An exposed tryptophan, just ahead of the active-site cysteine pair, is the landmark of this site on thioredoxin from Roseateles. The binder is an antibody Fv, with residues numbered sequentially along each chain. All structures and binding effects described here are computed; none is measured in a laboratory.

Target sequence: MSTAPLIVCLCAAWCRTCDGYRATFDAVAQQFPDWRFVWVDIEEQSALVDDYEVETFPCLLAGQGTALQFAGPVTPHAPTLTRLLASLGGNPSAAVKDAAAQQLWQRLRPASD

Starting heavy and light chains: VH: QVQLQQSGPELVKPGASVKISCKASGYTFTHFFISWVKQRPGEGPEWIGRIDPSDGDTSSTGKFKDKATLTADKSSNTAYIHLSSLTSEDSAVYFCARILPTRGLGYWGQGTTLTVSS VL: DIQMTQSPASLSASVGEAVTITCRLSENGNNWFAWYQQKQGKSPQLLVYRASKLAEGVPSRFSGSGSGTQFSLKINSLQPEDFGTYYCQHYSKGRFTFGGGTKLEIK

Folding the sequences together gives this model.
């Protein structure tokens, strides 16, 4: 069973840092065409976010299939994102264990997974 | 432990200005927004605004737009509220609090009492 | 702007009783709704967030409920330390709005 790796950015429309980061996120997506890049506004999709606690923006979740490999806030810079994606591309065995993050990951994954 | 330590009480005359500080410790200062809240005696809290310490971006209610200026100093992990043209209506306790966007105001400073008196 | 009406404004109750405090919004809001407790001379403390989730360290006798335009905080089996003032709060679009408060006093 093979699925494309997924990275999700959680942000809010009122956040100026998020406005700038959207451009960064989309630009990095062009460098990683095998990854799915998804942007989630936490207020527009509040039921999706549910009990996951966002500390600040931007907040990323990244993984492949059922394996969530990263969840948490990041600095809003392209090199930070590219290094994260390069690091995750090699080894899915280091799963994030936070229960709320895992539950959010299950809601974020395509239904066919 | 997350801690927000505010400056001490202020007694000032009408027309003056004051700057209240909120020093953060126990977390990465630039990762979290700081809110400011006003509470007059016998009244409920009133949200003033917030600052993003990472870039200095601020948002405040229209009521406080010309009264309060929010700043942050990354080198000292300190947020500030500057209150200008003080009147007796500005006499209150002022709190800083750390915003958790999906959770609310989870960590509060101890409050700073401002008294504006002739 | 969303208007918030918190009721009752004051409430007297005895240790061991259950009480309910309500907050009504002027229009349908999301579930980004919180309750705070404030002791005299202290800062507010978060009790409930996302309408129904207990903050860390909050006893299970506290519970929040509601959605849309009406939200409630229930305190079962009141303890001496529960007396004080309670505030509801709604969060939307980066802005916070507080209710007017409910002072809970010992009977």
């Amino acid at each position: 069973m093979s699925t494309a790796p997924l990275i999700v950015c959680l942000c809010a429309a009122w956040c100026r840092t998020c406005d700038g980061y959207r451009a960064t996120f989309d630009a990095v997506a062009q460098q990683f065409p095998d990854w799915r890049f998804v942007w989630v506004d936490i207020e527009e999709q509040s039921a999706l976010v549910d009990d996951y606690e966002v500390e600040t923006f931007p907040c990323l979740l990244a993984g492949q299939g059922t394996a969530l490999q990263f969840a948490g806030p990041v600095t809003p810079h392209a090199p930070t994102l590219t290094r994260l994606l390069a690091s995750l591309g090699g080894n899915p065995s280091a799963a994030v264990k936070d229960a709320a993050a895992q539950q959010l990951w299950q809601r974020l994954r395509p239904a066919s997974d | 432990q997350v801690q927000l330590q505010q400056s001490g009480p202020e007694l000032v005359k009408p027309g003056a200005s004051v700057k209240i500080s909120c020093k953060a410790s126990g977390y990465t200062f630039t990762h979290f927004f700081i809110s400011w809240v006003k509470q007059r005696p016998g009244e409920g809290p009133e949200w003033i605004g917030r600052i993003d310490p990472s870039d200095g971006d601020t948002s405040s209610t229209g009521k406080f737009k010309d009264k309060a200026t929010l700043t942050a100093d990354k080198s000292s992990n300190t947020a500030y509220i500057h209150l200008s043209s003080l009147t007796s209506e500005d006499s209150a306790v002022y709190f800083c609090a750390r915003i958790l966007p999906t959770r609310g105001l989870g960590y509060w400073g101890q409050g700073t009492t401002l008294t504006v008196s002739s | 702007d969303i208007q918030m009406t918190q009721s009752p404004a004051s409430l007297s109750a005895s240790v061991g009783e259950a009480v309910t405090i309500t907050c009504r919004l002027s229009e349908n809001g999301n579930n980004w709704f919180a309750w705070y407790q404030q002791k005299q001379g202290k800062s507010p403390q978060l009790l409930v967030y996302r309408a129904s989730k207990l903050a860390e360290g909050v006893p299970s006798r506290f519970s929040g409920s509601g959605s849309g335009t009406q939200f409630s905080l229930k305190i079962n089996s009141l303890q001496p330390e529960d007396f004080g003032t309670y505030y509801c709060q709604h969060y939307s679009k980066g802005r916070f709005t507080f209710g007017g408060g409910t002072k809970l006093e010992i009977k």

The tryptophan is the target's Trp14. Nearby lie its Phe57 and an acidic surface that includes Glu43, Asp51, Glu53 and Glu55. Each trial is compared with the parent, the best design so far.

## Trial 1: heavy 31 and 32

The heavy chain takes methionine in place of His31 and tyrosine in place of Phe32. His31 makes a backbone hydrogen bond to the target's Thr56, and Phe32 lies against Glu55. Predicted binding is much stronger, and both edits enter the parent.

Met31 keeps the hydrogen bond and reaches the target's Pro73 and Val74, while Tyr32 adds contact with Thr56. A flexible, nonpolar side chain plausibly suits that hydrophobic patch, though this trial cannot divide the credit.

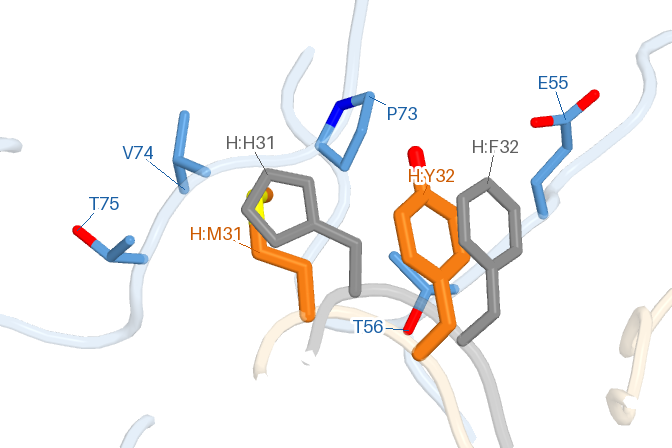
Heavy His31 to methionine and Phe32 to tyrosine near the target's Glu55, Thr56 and Pro73 to Thr75, with old side chains gray, new ones orange and target residues blue. Each close-up shows one of several predicted models, with close polar atoms joined by dashes; the text counts only contacts that most of the models share.

## Trial 2: heavy 101

Valine goes in place of heavy Pro101, which rests on the target's Glu55, Thr56 and Phe57. The edit is expected to help and is carried forward.

Val101 still meets Glu55 and Phe57. Elsewhere, heavy Arg103 takes over from heavy Arg98 in pairing with Glu55, and heavy Met31 reaches the target's Thr75. Removing proline's ring may let the loop settle while keeping a nonpolar group against Phe57.

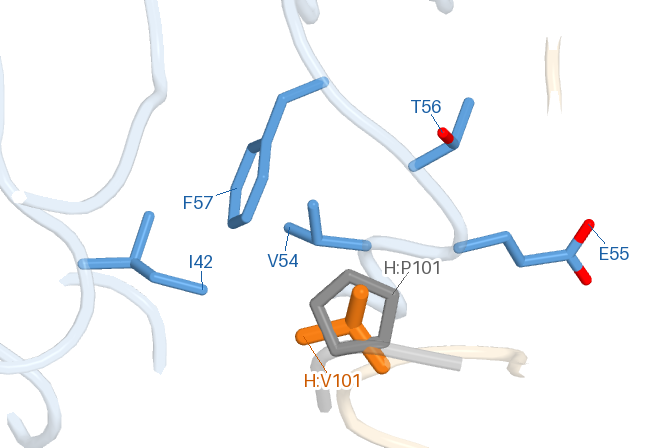
Heavy Pro101 to valine, beside the target's Val54, Glu55, Thr56 and Phe57.

## Trial 3: light 32

This edit puts methionine in place of light Trp32, whose ring covers the target's Ile42, Glu43 and Ser46. It is predicted to be neutral, so the parent stands.

Met32 finds no lasting contact, and light Tyr91 loses its hydrogen bonds to the target. New contacts, including heavy Val101 with Trp14, may compensate. A large ring at an interface is not necessarily indispensable.

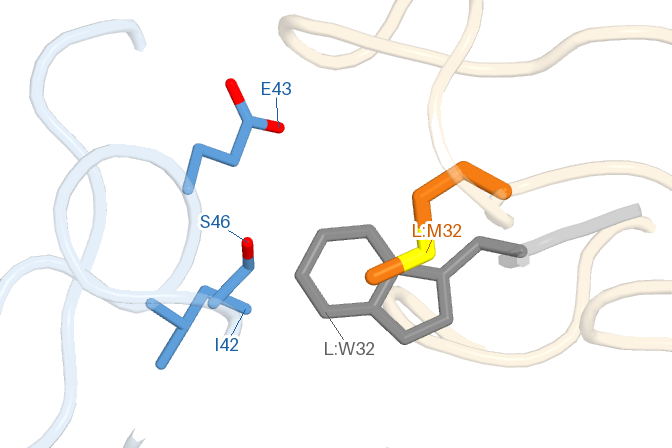
Light Trp32 to methionine, facing the target's Ile42, Glu43 and Ser46.

## Trial 4: heavy 54 and 103

The heavy chain receives asparagine in place of Ser54 and glycine in place of Arg103. Ser54 only grazes the target's Thr17, whereas Arg103 forms salt bridges with Glu53 and Glu55. The variant ranks far lower and is dropped.

No reliable binding arrangement emerges. Losing a positive charge beside the glutamates, and loosening the loop with glycine, seems the likelier cause, but the asparagine may contribute.

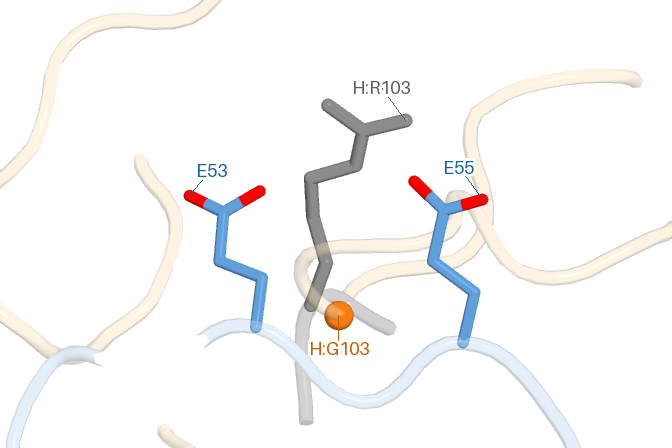
Heavy Arg103 to glycine near the target's Glu53 and Glu55, with the variant laid onto the parent's pose.

## Trial 5: heavy 103

The only edit is tyrosine in place of heavy Arg103, the salt-bridge partner of the target's Glu53 and Glu55. The modelled interaction gets much weaker, and arginine stays.

Tyr103 touches both glutamates and hydrogen-bonds to Glu53, but it carries no charge. Heavy Phe33 also parts from the target's Phe57. Filling the space appears to be a poor substitute for complementing the charge.

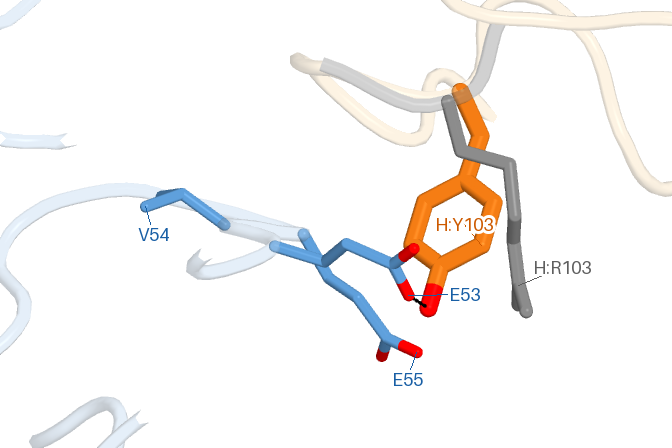
Heavy Arg103 to tyrosine, with the target's Glu53, Val54 and Glu55.

## Trial 6: light 93

Histidine is tried in place of light Lys93, which lies against the target's Glu43 and hydrogen-bonds to it through the backbone. Predicted binding is essentially unchanged, and the parent is retained.

His93 preserves both interactions. A backbone bond can survive a change of side chain, which probably explains the tolerance.

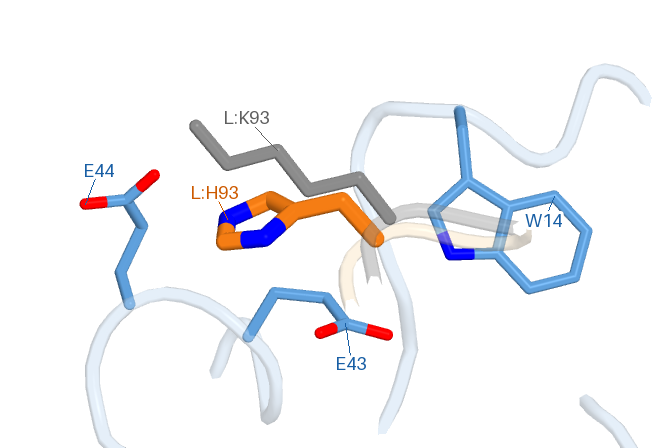
Light Lys93 to histidine, near the target's Trp14, Glu43 and Glu44.

## Trial 7: heavy 102

Here glutamine stands in place of heavy Thr102. The threonine nestles against the target's Val54, hydrogen-bonding to its backbone through both side chain and main chain. The edit is predicted to be strongly deleterious and is not kept.

Gln102 reaches the target's Ile42 and still bonds to Val54, but the backbone-to-backbone link disappears, as does heavy Arg103's bridge to Glu55. The longer side chain probably disturbs a close fit that the short threonine allows.

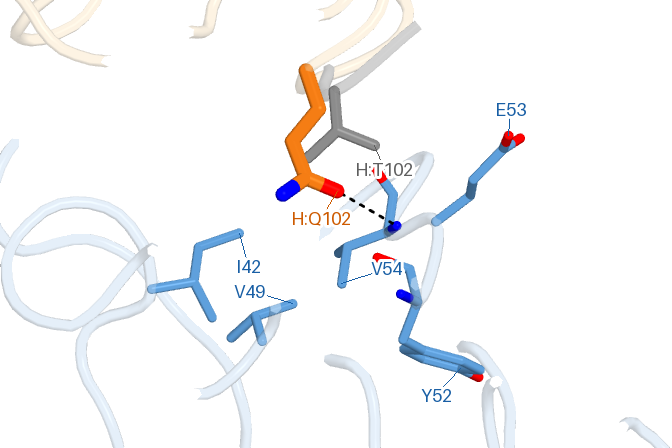
Heavy Thr102 to glutamine, among the target's Ile42, Tyr52, Glu53 and Val54.

## Trial 8: heavy 98 and light 91

This trial combines proline in place of heavy Arg98 with threonine in place of light Tyr91. Arg98 brushes the target's Glu55, and Tyr91 hydrogen-bonds to Trp14 and Glu43. Together the edits are expected to hurt badly, and neither is adopted.

Neither new residue holds a contact with the target. Threonine is probably too short to span the gap, and proline may distort the base of the heavy CDR3 loop. Either could be responsible.

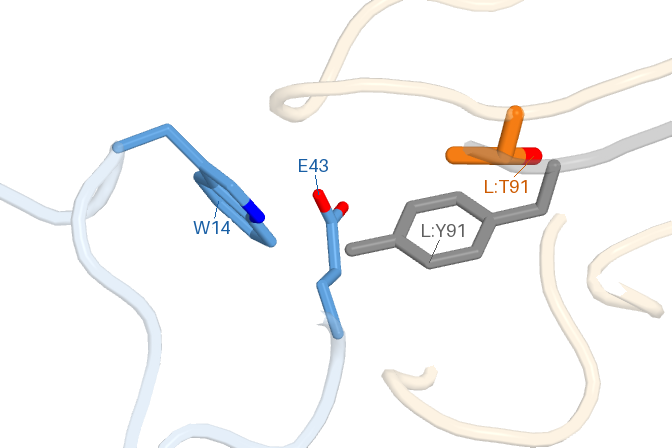
Light Tyr91 to threonine, opposite the target's Trp14 and Glu43.

## Trial 9: heavy 32 and light 94

Phenylalanine returns in place of heavy Tyr32, which contacts the target's Thr56, and methionine goes in place of light Gly94, which just skims Trp14 and Glu43. The variant ranks lower, leaving the parent unchanged.

Phe32 touches Glu55 and Thr56, and Met94 leans on Trp14. However, heavy Met31 slips off Val74 and Thr75, and heavy Phe33 off Phe57. Bulk near Trp14 may shift the binder, though the missing hydroxyl could also matter.

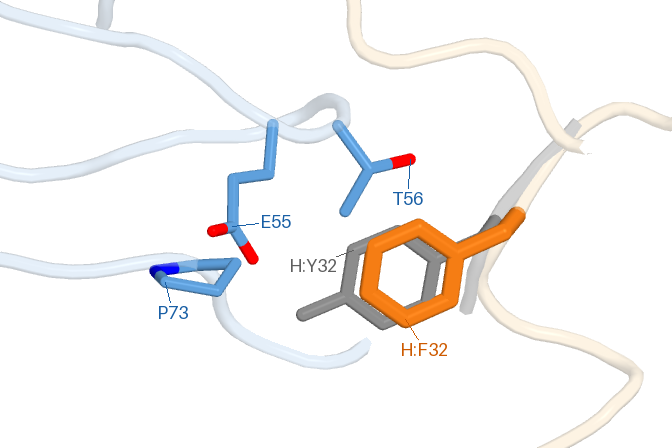
Heavy Tyr32 to phenylalanine, near the target's Glu55, Thr56 and Pro73.

## Trial 10: heavy 100 and light 49

The edits are glycine in place of heavy Leu100 and serine in place of light Tyr49. Leu100 sits against the target's Glu55, while Tyr49, a framework residue, touches and hydrogen-bonds to Glu53. Predicted binding is far weaker, so both are discarded.

The complex cannot be modelled with confidence. Both edits remove bulk beside the glutamates, plausibly stripping support from this region, but their effects cannot be separated.

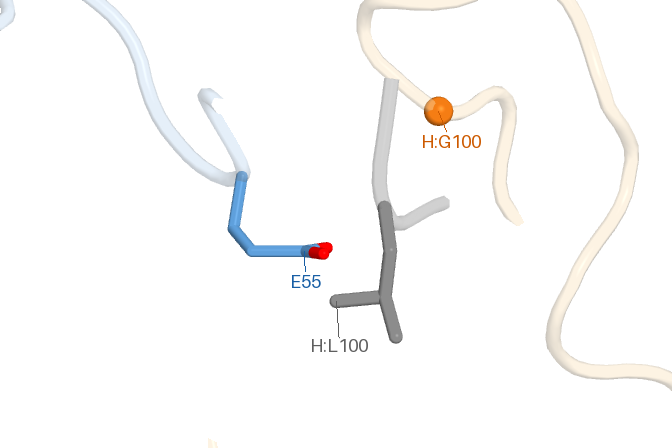
Heavy Leu100 to glycine, beside the target's Glu55.

## Trial 11: light 94

Tryptophan is introduced in place of light Gly94, which has only glancing contact with the target's Trp14 and Glu43. This design ranks far below the parent and is set aside.

The new ring does meet Trp14, but heavy Arg50 loses its own contact there, heavy Phe33 leaves Phe57, and heavy Arg103 releases Glu55. The likely lesson is that a side chain added in a tight space can displace more than it contributes.

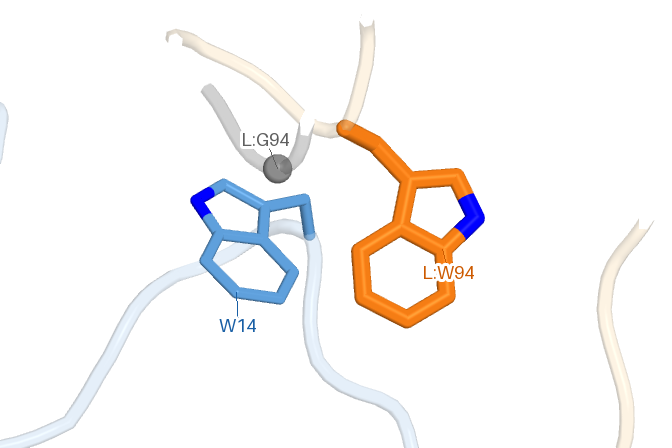
Light Gly94 to tryptophan, next to the target's Trp14.

## Trial 12: heavy 50 and light 94

Phenylalanine in place of heavy Arg50 is paired with aspartate in place of light Gly94. Arg50 lies against the target's Trp14, which Gly94 scarcely reaches. The modelled interaction gets far weaker, and the parent remains.

Both new residues contact Trp14, yet heavy Phe33 again loses Phe57. Crowding is one possible cause. The pair also makes the binder more negative against an acidic target, so neither edit can be singled out.

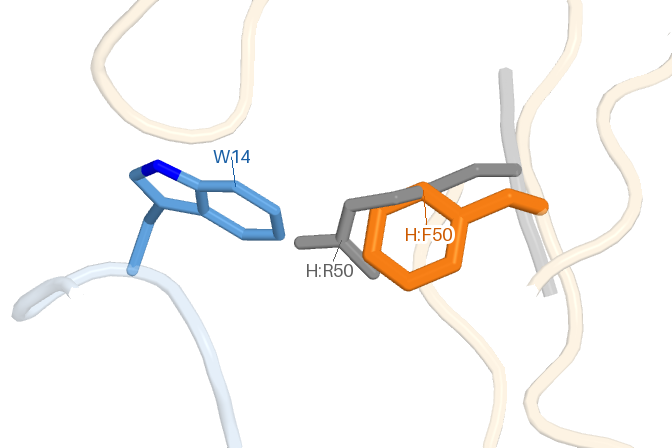
Heavy Arg50 to phenylalanine, against the target's Trp14.

## Trial 13: heavy 31 and light 94

The binder takes glutamate in place of heavy Met31 and asparagine in place of light Gly94. Met31 bonds to the target's Thr56 and covers Pro73 to Thr75; Gly94 sits at the fringe of Trp14 and Glu43. The pair is predicted to be deleterious and is not carried forward.

Glu31 keeps the backbone bond but loses the patch, as one might expect of a charged group. Asn94 touches Trp14 while heavy Arg50 loses it. Both edits may carry a cost.

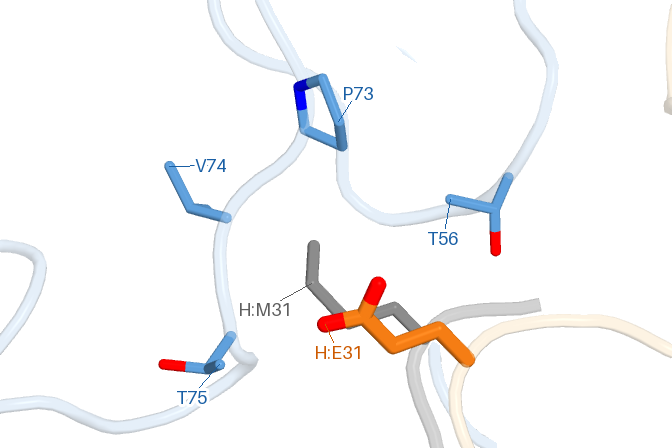
Heavy Met31 to glutamate, with the target's Thr56, Pro73, Val74 and Thr75.

## Trial 14: heavy 33

Valine goes in place of heavy Phe33, whose ring contacts the target's Trp14 and Phe57. The edit is expected to hurt, so phenylalanine stays.

Val33 makes no steady contact with the target. It is nonpolar but apparently too short to reach the aromatic rings.

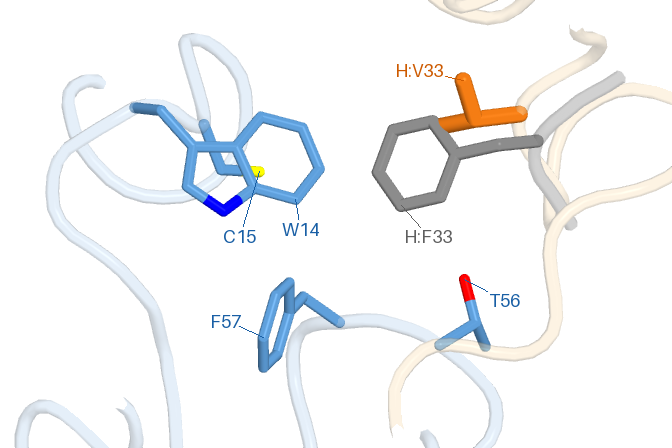
Heavy Phe33 to valine, near the target's Trp14, Cys15, Thr56 and Phe57.

## Trial 15: heavy 31 and 32

The heavy chain regains histidine in place of Met31 and phenylalanine in place of Tyr32. Both outgoing residues contact the target's Thr56, and Met31 extends over Pro73 to Thr75. Predicted binding is much weaker, and the reversal is rejected.

His31 retains only the backbone bond, while Phe32 touches Glu55 and Thr56. This mirrors trial 1, now with heavy Val101 present. Loss of the hydrophobic patch is a plausible reason, although the edits again come together.

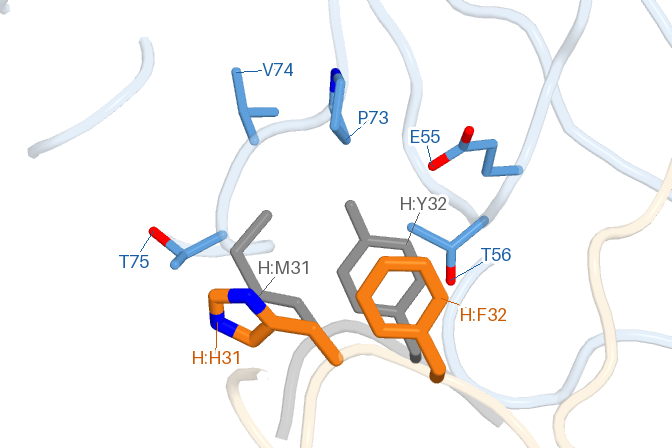
Heavy Met31 to histidine and Tyr32 to phenylalanine, beside the target's Glu55, Thr56 and Pro73 to Thr75.

## Trial 16: heavy 54 and light 49

Threonine in place of heavy Ser54 accompanies phenylalanine in place of light Tyr49. Ser54 lightly touches the target's Thr17, and Tyr49 rests on Glu53 and hydrogen-bonds to it. The variant ranks about level with the parent, which is kept.

Thr54 remains peripheral, and Phe49 still lies against Glu53. That glutamate loses its bridge to heavy Arg103 but gains a hydrogen bond from heavy Thr102. The ring at light 49 may therefore matter more than its hydroxyl.

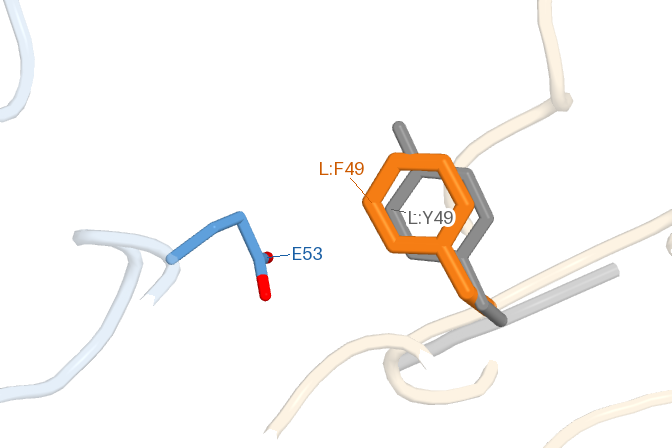
Light Tyr49 to phenylalanine, beside the target's Glu53.

## What the target wants

The best design comes from trial 2 and carries heavy Met31, Tyr32 and Val101. It ranks far higher than the start, and its interface is predicted with confidence.

Final sequences: VH: QVQLQQSGPELVKPGASVKISCKASGYTFTMYFISWVKQRPGEGPEWIGRIDPSDGDTSSTGKFKDKATLTADKSSNTAYIHLSSLTSEDSAVYFCARILVTRGLGYWGQGTTLTVSS VL: DIQMTQSPASLSASVGEAVTITCRLSENGNNWFAWYQQKQGKSPQLLVYRASKLAEGVPSRFSGSGSGTQFSLKINSLQPEDFGTYYCQHYSKGRFTFGGGTKLEIK

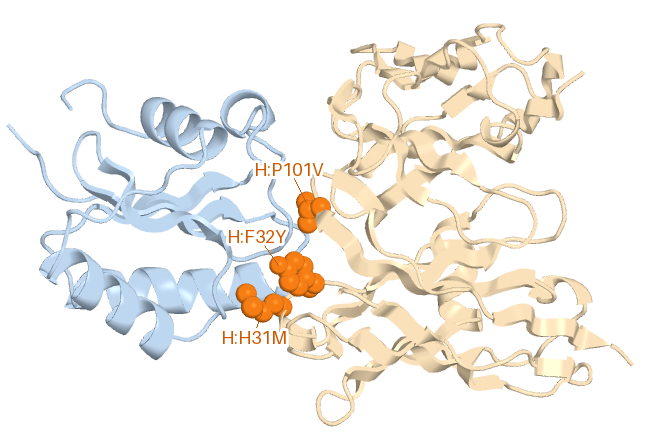
The whole final complex, with the target pale blue, the binder pale orange and side chains that differ from the start as orange spheres.

The predictions favor an interface carried largely by the heavy chain. Along the target's Val54 to Phe57, they favor valine at heavy 101 and a short, hydrogen-bonding threonine at 102, followed by a positive arginine at 103 facing Glu53 and Glu55. Heavy 33 suits an aromatic ring that reaches Trp14 and Phe57. Methionine at heavy 31, supported together with Tyr32, supplies nonpolar cover for Pro73 to Thr75.

Paired edits suggest, less firmly, keeping heavy Arg50 and Leu100, light Tyr91 and a ring at light 49. Light 32 and 93 tolerate the replacements tried.

The changes to avoid are removing the charge at heavy 103, lengthening heavy 102, shrinking heavy 33 and crowding Trp14. Every variant that replaces light Gly94 ranks lower, although only tryptophan is tried alone, so the predictions favor leaving that space open.